# Fitting a helical minibinder to the sheet of a CpcS/CpeS lyase

A β-sheet can be an awkward surface to bind when greasy side chains sit beside polar ones: a binder has to cover the former without stranding the latter's hydrogen-bonding groups. That was the problem posed by this site on the cyanobacterial chromophore lyase CpcS/CpeS.

Target sequence: MSIVNFFETVEGTWFSQRTTHFAPGQPSQTGQATLKIARVETSDARVTALCQQCNADANAAIFAYTIQQEGQASLYGSGAATPPRTTLMVGLKSDDDCSGQFFSQTDREPAIAGKYCLEGEVLTLSVRNEEFQSDERLWYMNPNLRMRTSLVKRADGYQMASFCSEIRRSS

Starting 75-residue minibinder: MEYEEFARLVRGRGASEEEIRKLYELFRQNYEPIKDDPFLEEAMAYHLVDLALAYRNGDEEANREYMEFIIRQLQ

Co-folded model of the target and the binder:
């Protein structure tokens, strides 16, 4: 499967359930979110702008999408509406068949640069910078059931692991 | 992680023995992407038991439909 074809499968409205684990042997936290994922044409001005912000060639972009995430109920939540967060994700073509560079930007926060790698049917998104290291993995059990993991380690020693099950909702 | 360690973790969270067996099958089906990472293995084990308990307790219609789908994958 090509990386472009893989990213065609992520589109849709997803109900995501997350379990976050902060230390081995310690209690976990849970949360829920709705993810609305939409493909963006690589010619879109937003894609060009993000690539320029990151000093990258927008003509190398081969996939792009937005992720709109709406908040999750928690023990600390009031039930008030949580503003949606929107992430733009752009991947660039690579010299090899399975990996390349990506950029992401959530709302108006600083852009993040990382690497994508598709090995078999598992996508890995990796970020390595002076502030943190992050690995996210994504794979499907079937077209409507997706598993997602995240490992984060910050420079101050903070770390977390999360496991998500995500089901496509009818839209 | 092997069955006995998985069972210990999820039983401590309140899973029944029948739930443990079914959840371990699902754990093994998804093991390859998380192998060799004990931190992720624990996160997945806790995730699976939390889903099973939500299903048992009848929490939210979306969770029930989701758990029924997951459980069907174990059949």
């Amino acid at each position: 499967m090509s990386i472009v074809n893989f990213f065609e499968t992520v589109e849709g409205t997803w109900f995501s359930q997350r379990t976050t684990h902060f230390a081995p042997g310690q209690p976990s936290q849970t949360g829920q979110a709705t993810l609305k994922i939409a493909r963006v044409e690589t010619s879109d001005a937003r894609v060009t702008a993000l690539c320029q912000q990151c000093n990258a060639d927008a003509n190398a972009a081969i996939f792009a999408y937005t992720i709109q995430q709406e908040g999750q109920a928690s023990l600390y939540g009031s039930g008030a509406a949580t503003p949606p967060r929107t992430t733009l994700m752009v991947g660039l073509k690579s010299d090899d068949d399975c990996s390349g560079q990506f950029f992401s930007q959530t709302d108006r926060e600083p852009a993040i640069a990382g690497k994508y790698c598709l090995e078999g049917e598992v996508l890995t998104l990796s970020v390595r910078n002076e502030e943190f290291q992050s690995d996210e993995r994504l794979w499907y059990m079937n077209p409507n059931l997706r598993m997602r993991t995240s490992l984060v380690k910050r420079a101050d020693g903070y770390q977390m692991a999360s496991f998500c099950s995500e089901i496509r909702r009818s839209s | 992680m092997e069955y006995e360690e998985f069972a210990r973790l999820v039983r401590g969270r309140g899973a029944s023995e029948e739930e443990i067996r079914k959840l371990y099958e699902l754990f093994r089906q998804n093991y390859e992407p998380i192998k060799d990472d004990p931190f992720l293995e624990e996160a997945m084990a806790y995730h699976l038991v939390d889903l099973a308990l939500a299903y048992r307790n009848g929490d939210e219609e979306a969770n029930r439909e989701y758990m029924e789908f997951i459980i069907r994958q174990l059949q």

All structures and binding outcomes here were computed, and none was measured. Each variant was built on and compared with the best design so far, called the reference.

## Phe39→Met

The binder's Phe39, in helix 3, lay against target residues His21 through Pro24, Leu151 and Gln159 through Ala161. With methionine there, predicted affinity increased, and the variant became the reference. Met39 kept fewer partners, while the binder's Asp37 reached target Leu151 and its Leu40 reached target Ala161. A flexible side chain may have let this end settle better.

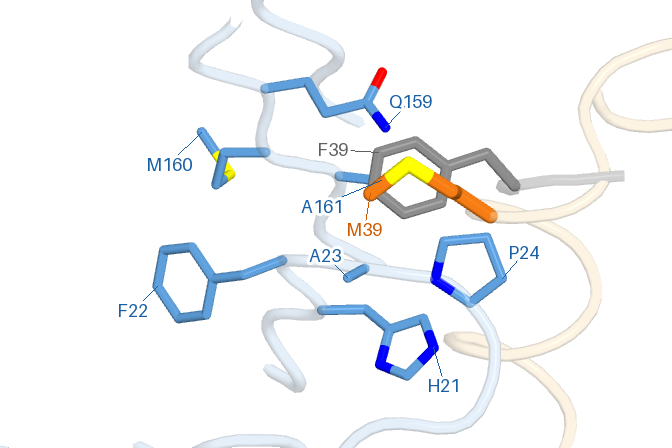
Phe39→Met near target Phe22, Pro24 and Ala161, with the old side chain gray, the new one orange and target residues blue. These views use one predicted model apiece and draw its polar contacts as dashes; only those that persist from model to model count as bonds in the text.

## Ala43→Tyr and His47→Gln

In helix 3, Ala43 grazed target Thr19, His21, Ala161 and Phe163, while His47 hydrogen-bonded to target Thr19 and Ser165 and packed against the surrounding strands. The pair was predicted to be very harmful. No reliable bound arrangement emerged; crowding, lost hydrogen bonds or both could have been responsible.

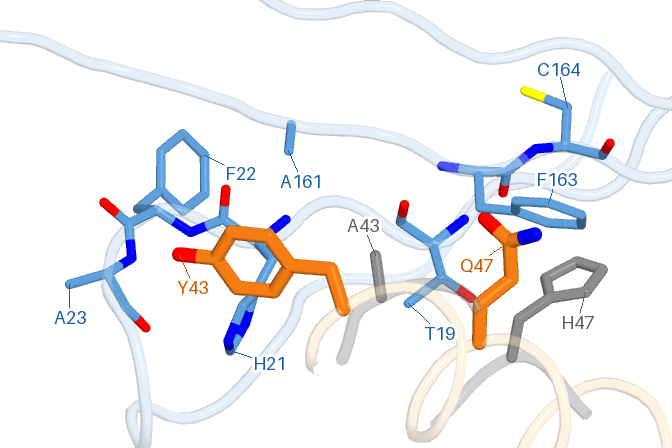
Ala43→Tyr and His47→Gln, laid onto the earlier pose, near target Thr19, His21 and Phe163.

## Asn63→Leu and Tyr66→Ile

In helix 4, Asn63 hydrogen-bonded to target Gln17. Tyr66 covered target Phe15, Gln17 and Ile167 and hydrogen-bonded to Ser165 and Glu166. The modelled interaction got stronger, and both swaps entered the reference. Leu63 rested on Gln17, and Ile66 on Phe15 and Ile167. Nonpolar packing apparently outweighed the lost hydrogen bonds, though neither swap was tested alone.

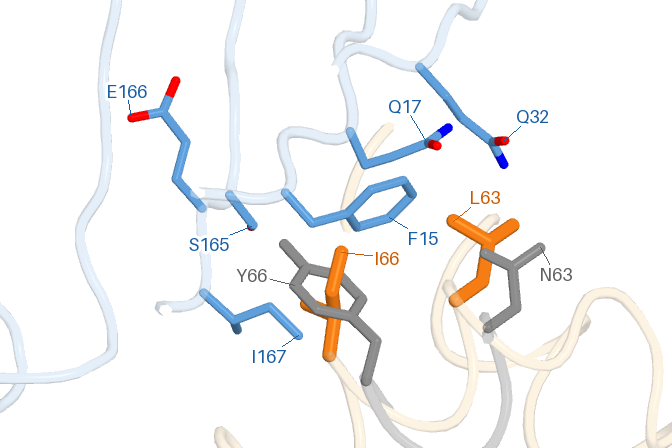
Asn63→Leu and Tyr66→Ile beside target Phe15, Gln17 and Ile167.

## His47→Asn

His47 now bonded to the backbone of target Phe163 and Ser165 as well as the Thr19 and Ser165 side chains. The asparagine variant was expected to be a much weaker binder. Asn47 still made hydrogen bonds but packed only on Phe163, suggesting that the ring's shape mattered along with its polarity.

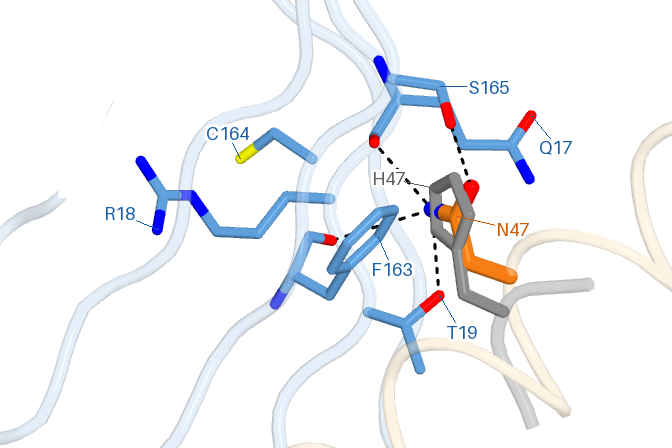
His47→Asn among target Gln17, Thr19, Phe163 and Ser165.

## Pro33→Gln

Pro33, in the loop before helix 3, touched target Val122 and Trp139, and its backbone bonded to Arg137. The swap was predicted to be harmless but no real gain, so proline stayed. Gln33 preserved these contacts, which apparently did not require the proline ring.

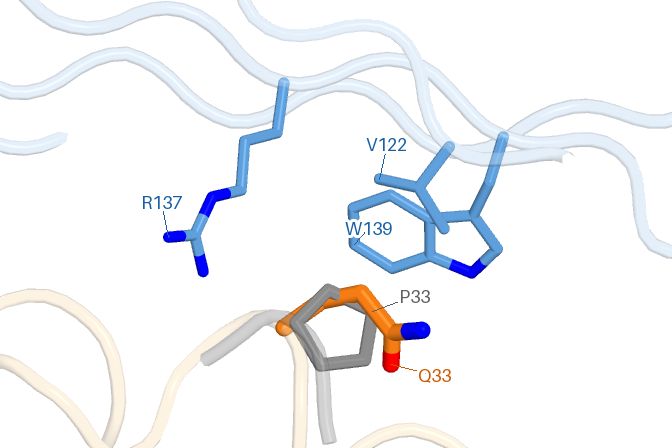
Pro33→Gln beside target Val122, Arg137 and Trp139.

## Tyr46→Asp

Tyr46, in helix 3, leaned on target His21. Aspartate was computed to be unfavorable. It hydrogen-bonded to His21 and touched target Ser28, but the binder's Glu42 lost its own bond to His21. The new bond perhaps merely replaced an old one.

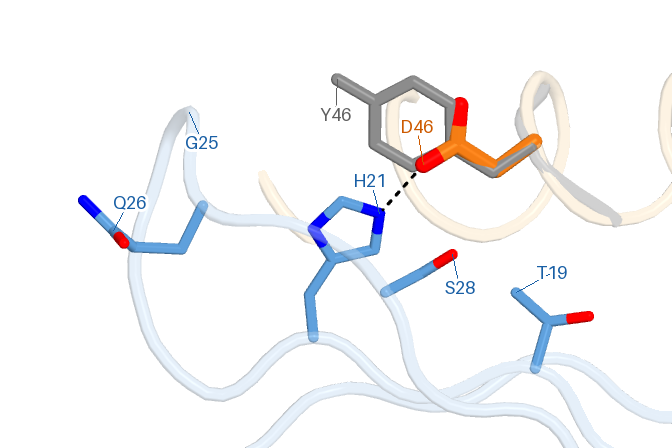
Tyr46→Asp near target His21 and Ser28.

## Asn30→Gly

Asn30, in helix 2, both packed against and hydrogen-bonded to target Trp139. Predicted affinity decreased sharply with glycine. Gly30 hardly reached Trp139, and the binder's Leu26 came off target Met141. Losing the side chain probably loosened this edge, and glycine also tends to destabilize helices.

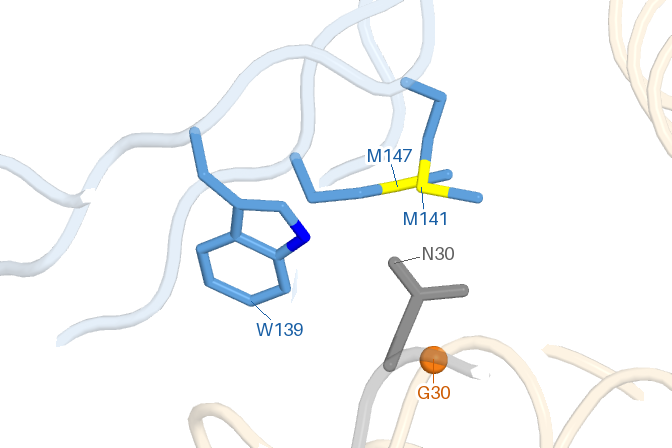
Asn30→Gly near target Trp139 and Met141.

## Leu51→Phe

Leu51, in helix 3, only brushed target Gln17 and Ser165. The modelled interaction got far weaker with phenylalanine. The ring packed on both, but binder residues 62 and 66 lost target Phe15, and Leu63 lost Gln17. The extra bulk seemed to wedge helix 4 away.

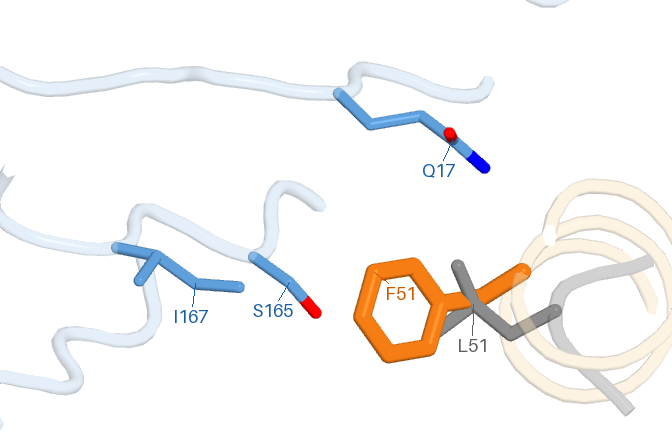
Leu51→Phe beside target Gln17 and Ser165.

## Met44→Trp

Met44, in helix 3, rested on target Phe163. Tryptophan was predicted to be harmful. It still touched Phe163, but the binder's Leu26 and Asn30 lost target Met141 and Trp139, as though the large indole had displaced helix 2.

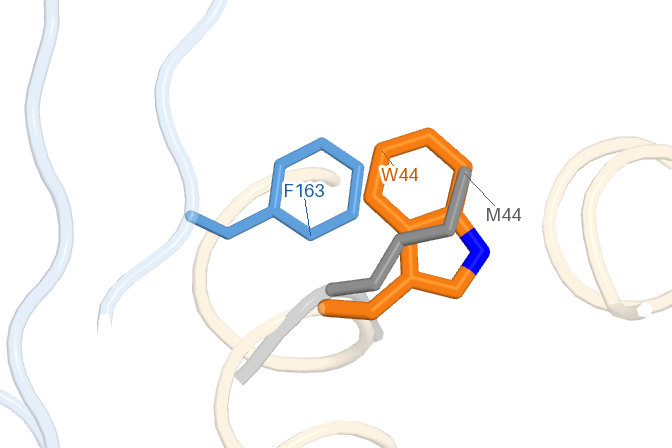
Met44→Trp against target Phe163.

## Ala62→Ile

Ala62, in helix 4, contacted target Phe15. Predicted affinity was essentially unchanged with isoleucine, and alanine stayed. Ile62 also packed only on Phe15, so added hydrophobic bulk apparently offered little.

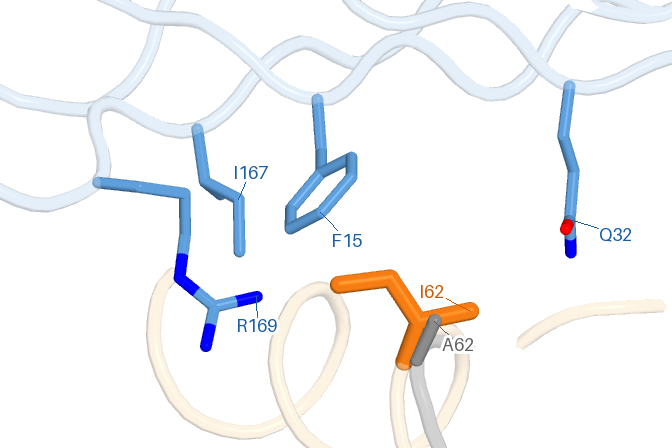
Ala62→Ile beside target Phe15.

## Asn30→Val and Met44→Ala

Asn30 held target Trp139, and Met44 lay on target Phe163. This variant was expected to be a weaker binder. Val30 packed on target Met147 and Phe163 instead of Trp139, while Ala44 still touched Phe163. Losing Trp139 was a plausible cost, but the two swaps could not be separated.

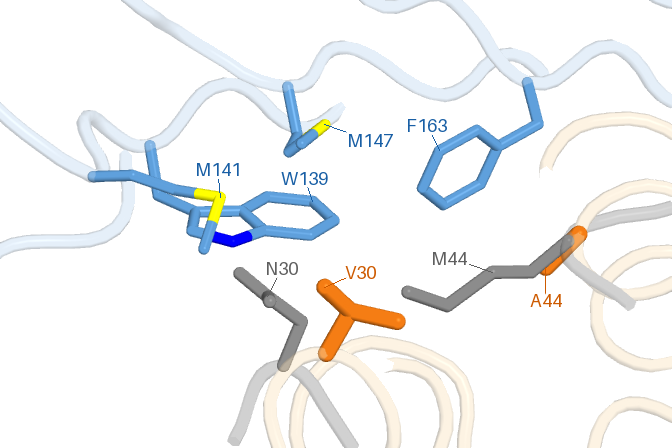
Asn30→Val and Met44→Ala near target Trp139, Met147 and Phe163.

## Tyr46→Lys and His47→Val

These neighbors covered target His21 and the patch around Thr19 and Ser165, respectively. Together the swaps were computed to be highly unfavorable, leaving no trustworthy model of the complex. Valine cannot make histidine's side-chain hydrogen bonds, though the lysine may also have contributed.

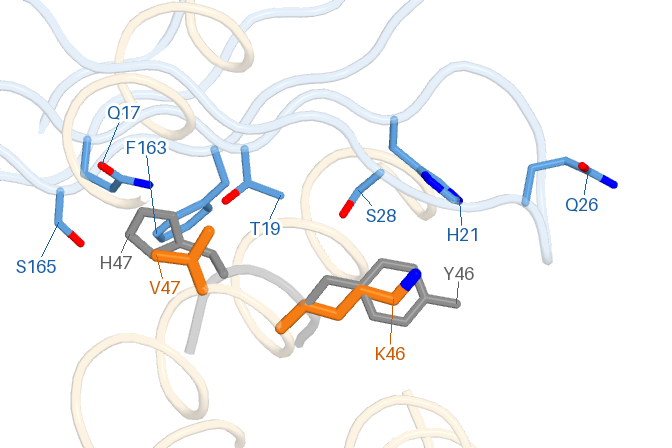
Tyr46→Lys and His47→Val, laid onto the earlier pose, near target Thr19, His21 and Ser165.

## His47→Met

Here only His47, bridging target Thr19, Phe163 and Ser165, was changed. Predicted affinity decreased drastically, and the binder's placement became uncertain. Methionine offered similar bulk without the polar ring. Taken with the asparagine variant, this suggested the spot needed both packing and hydrogen bonding.

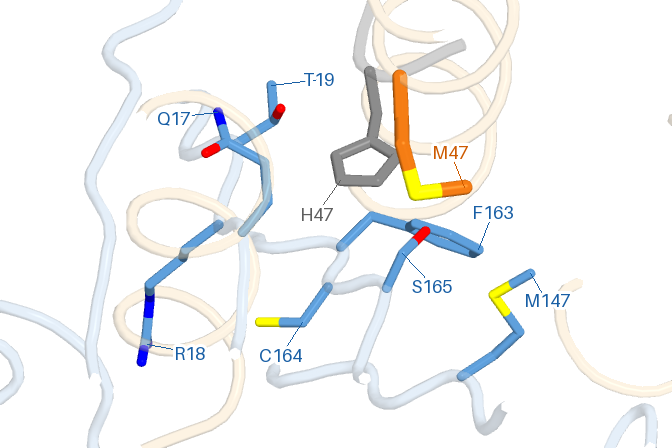
His47→Met, laid onto the earlier pose, among target Thr19, Phe163 and Ser165.

## Ala43→Ile

Ala43 made only glancing contact with the target sheet around Thr19 and Phe163. Isoleucine was predicted to be very harmful. It packed on target Thr19 through His21, Ser162 and Phe163, but the binder's Met39 lost target Phe22 and Pro24, and Leu40 lost Ala161. Alanine's small size had probably allowed helix 3 to lie close.

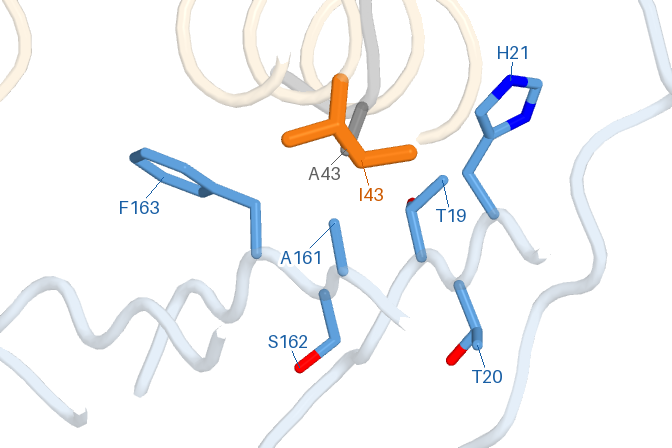
Ala43→Ile near target Thr19, His21 and Phe163.

## Tyr46→Phe

This swap removed just the hydroxyl from the ring lying on target His21. The modelled interaction got weaker. Phe46 kept His21 and added target Ser28, so the contacts did not explain the loss.

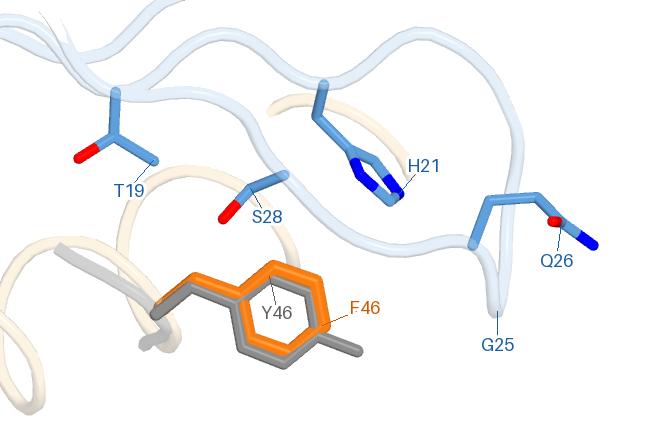
Tyr46→Phe near target His21 and Ser28.

## Asp50→His

Asp50, in helix 3, scarcely reached target Thr30. Histidine was computed to be unfavorable. It packed on Thr30, while the binder's His47 gained target Arg18 and stopped packing on Ser165. Disturbing His47 may have cost more than the new contact returned.

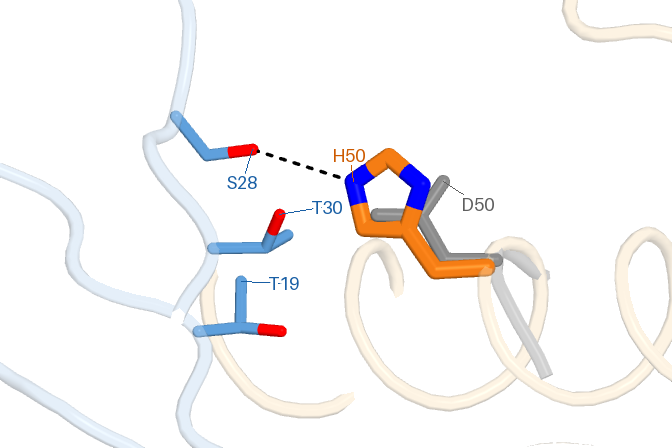
Asp50→His beside target Thr30.

## Ala62→Asp

This time the alanine touching target Phe15 was given a negative charge. The swap was predicted to be helpful and joined the reference. Asp62 kept Phe15 and formed a salt bridge with target Arg169. Since isoleucine had made no difference, charge pairing was the likely benefit.

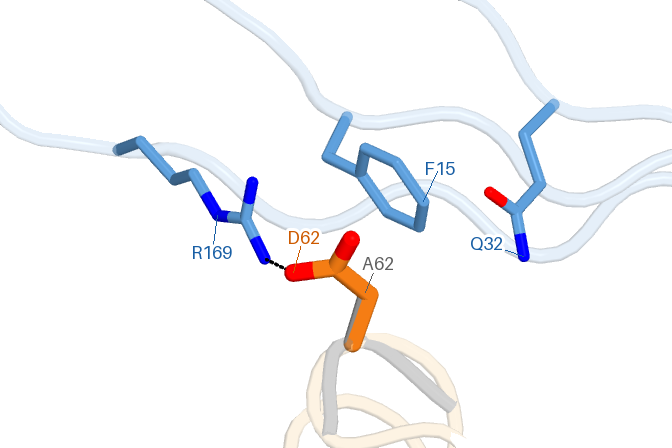
Ala62→Asp near target Phe15 and Arg169.

## Glu42→Met

Glu42, in helix 3, touched and hydrogen-bonded to target His21. With methionine, predicted affinity decreased. Met42 kept the packing but lost the bond, and the binder's Met39 slipped off target Pro24. His21 seemed to prefer a polar partner here.

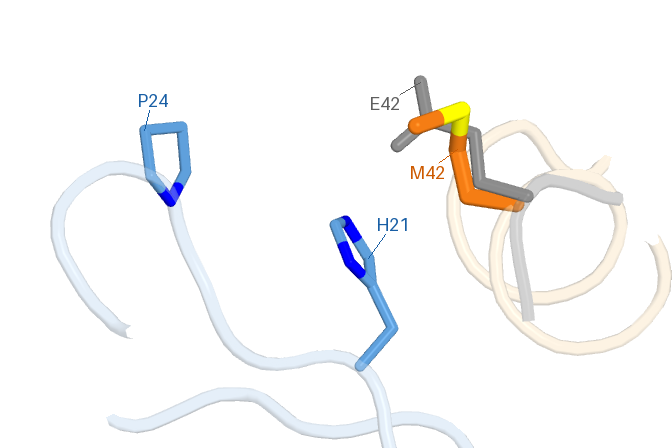
Glu42→Met near target His21 and Pro24.

## The resulting design

The best design carried Phe39→Met, Ala62→Asp, Asn63→Leu and Tyr66→Ile. It had a confidently modelled interface and was expected to be a much stronger binder than the starting design.

Final sequence: MEYEEFARLVRGRGASEEEIRKLYELFRQNYEPIKDDPMLEEAMAYHLVDLALAYRNGDEEDLREIMEFIIRQLQ

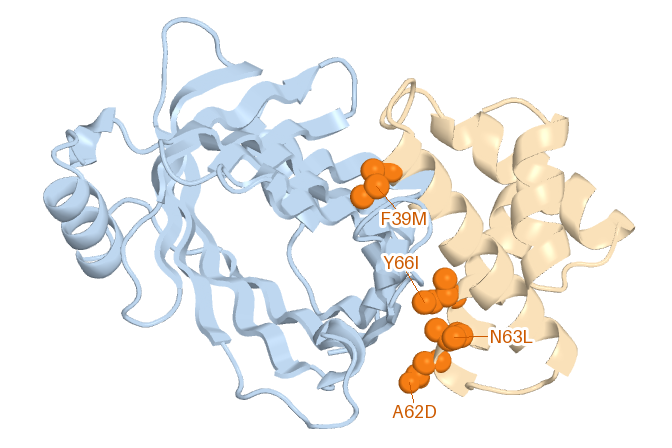
The whole final complex, with the target pale blue, the binder pale orange and side chains that differ from the start as orange spheres.

## What this target wants from a binder

The predictions favored a central histidine at binder position 47, packing against the sheet while hydrogen-bonding to target Thr19, Ser165 and the Phe163 backbone. Around it, they favored flexible Met39 by the target's Phe22 loop, Glu42 and Tyr46 against target His21, Met44 on target Phe163 and Asn30 on target Trp139. Position 33 tolerated either proline or glutamine.

In helix 4, they favored the aliphatic pair Leu63 and Ile66 over target Gln17, Phe15 and Ile167, plus an acidic side chain at position 62 facing target Arg169.

The models argued against replacing His47, dropping the hydrogen bonds from positions 30 and 42, or enlarging positions 43, 44, 50 and 51. Larger residues there often gained local contacts while costing others, so the predictions favored side chains that let all the contacting helices stay seated together.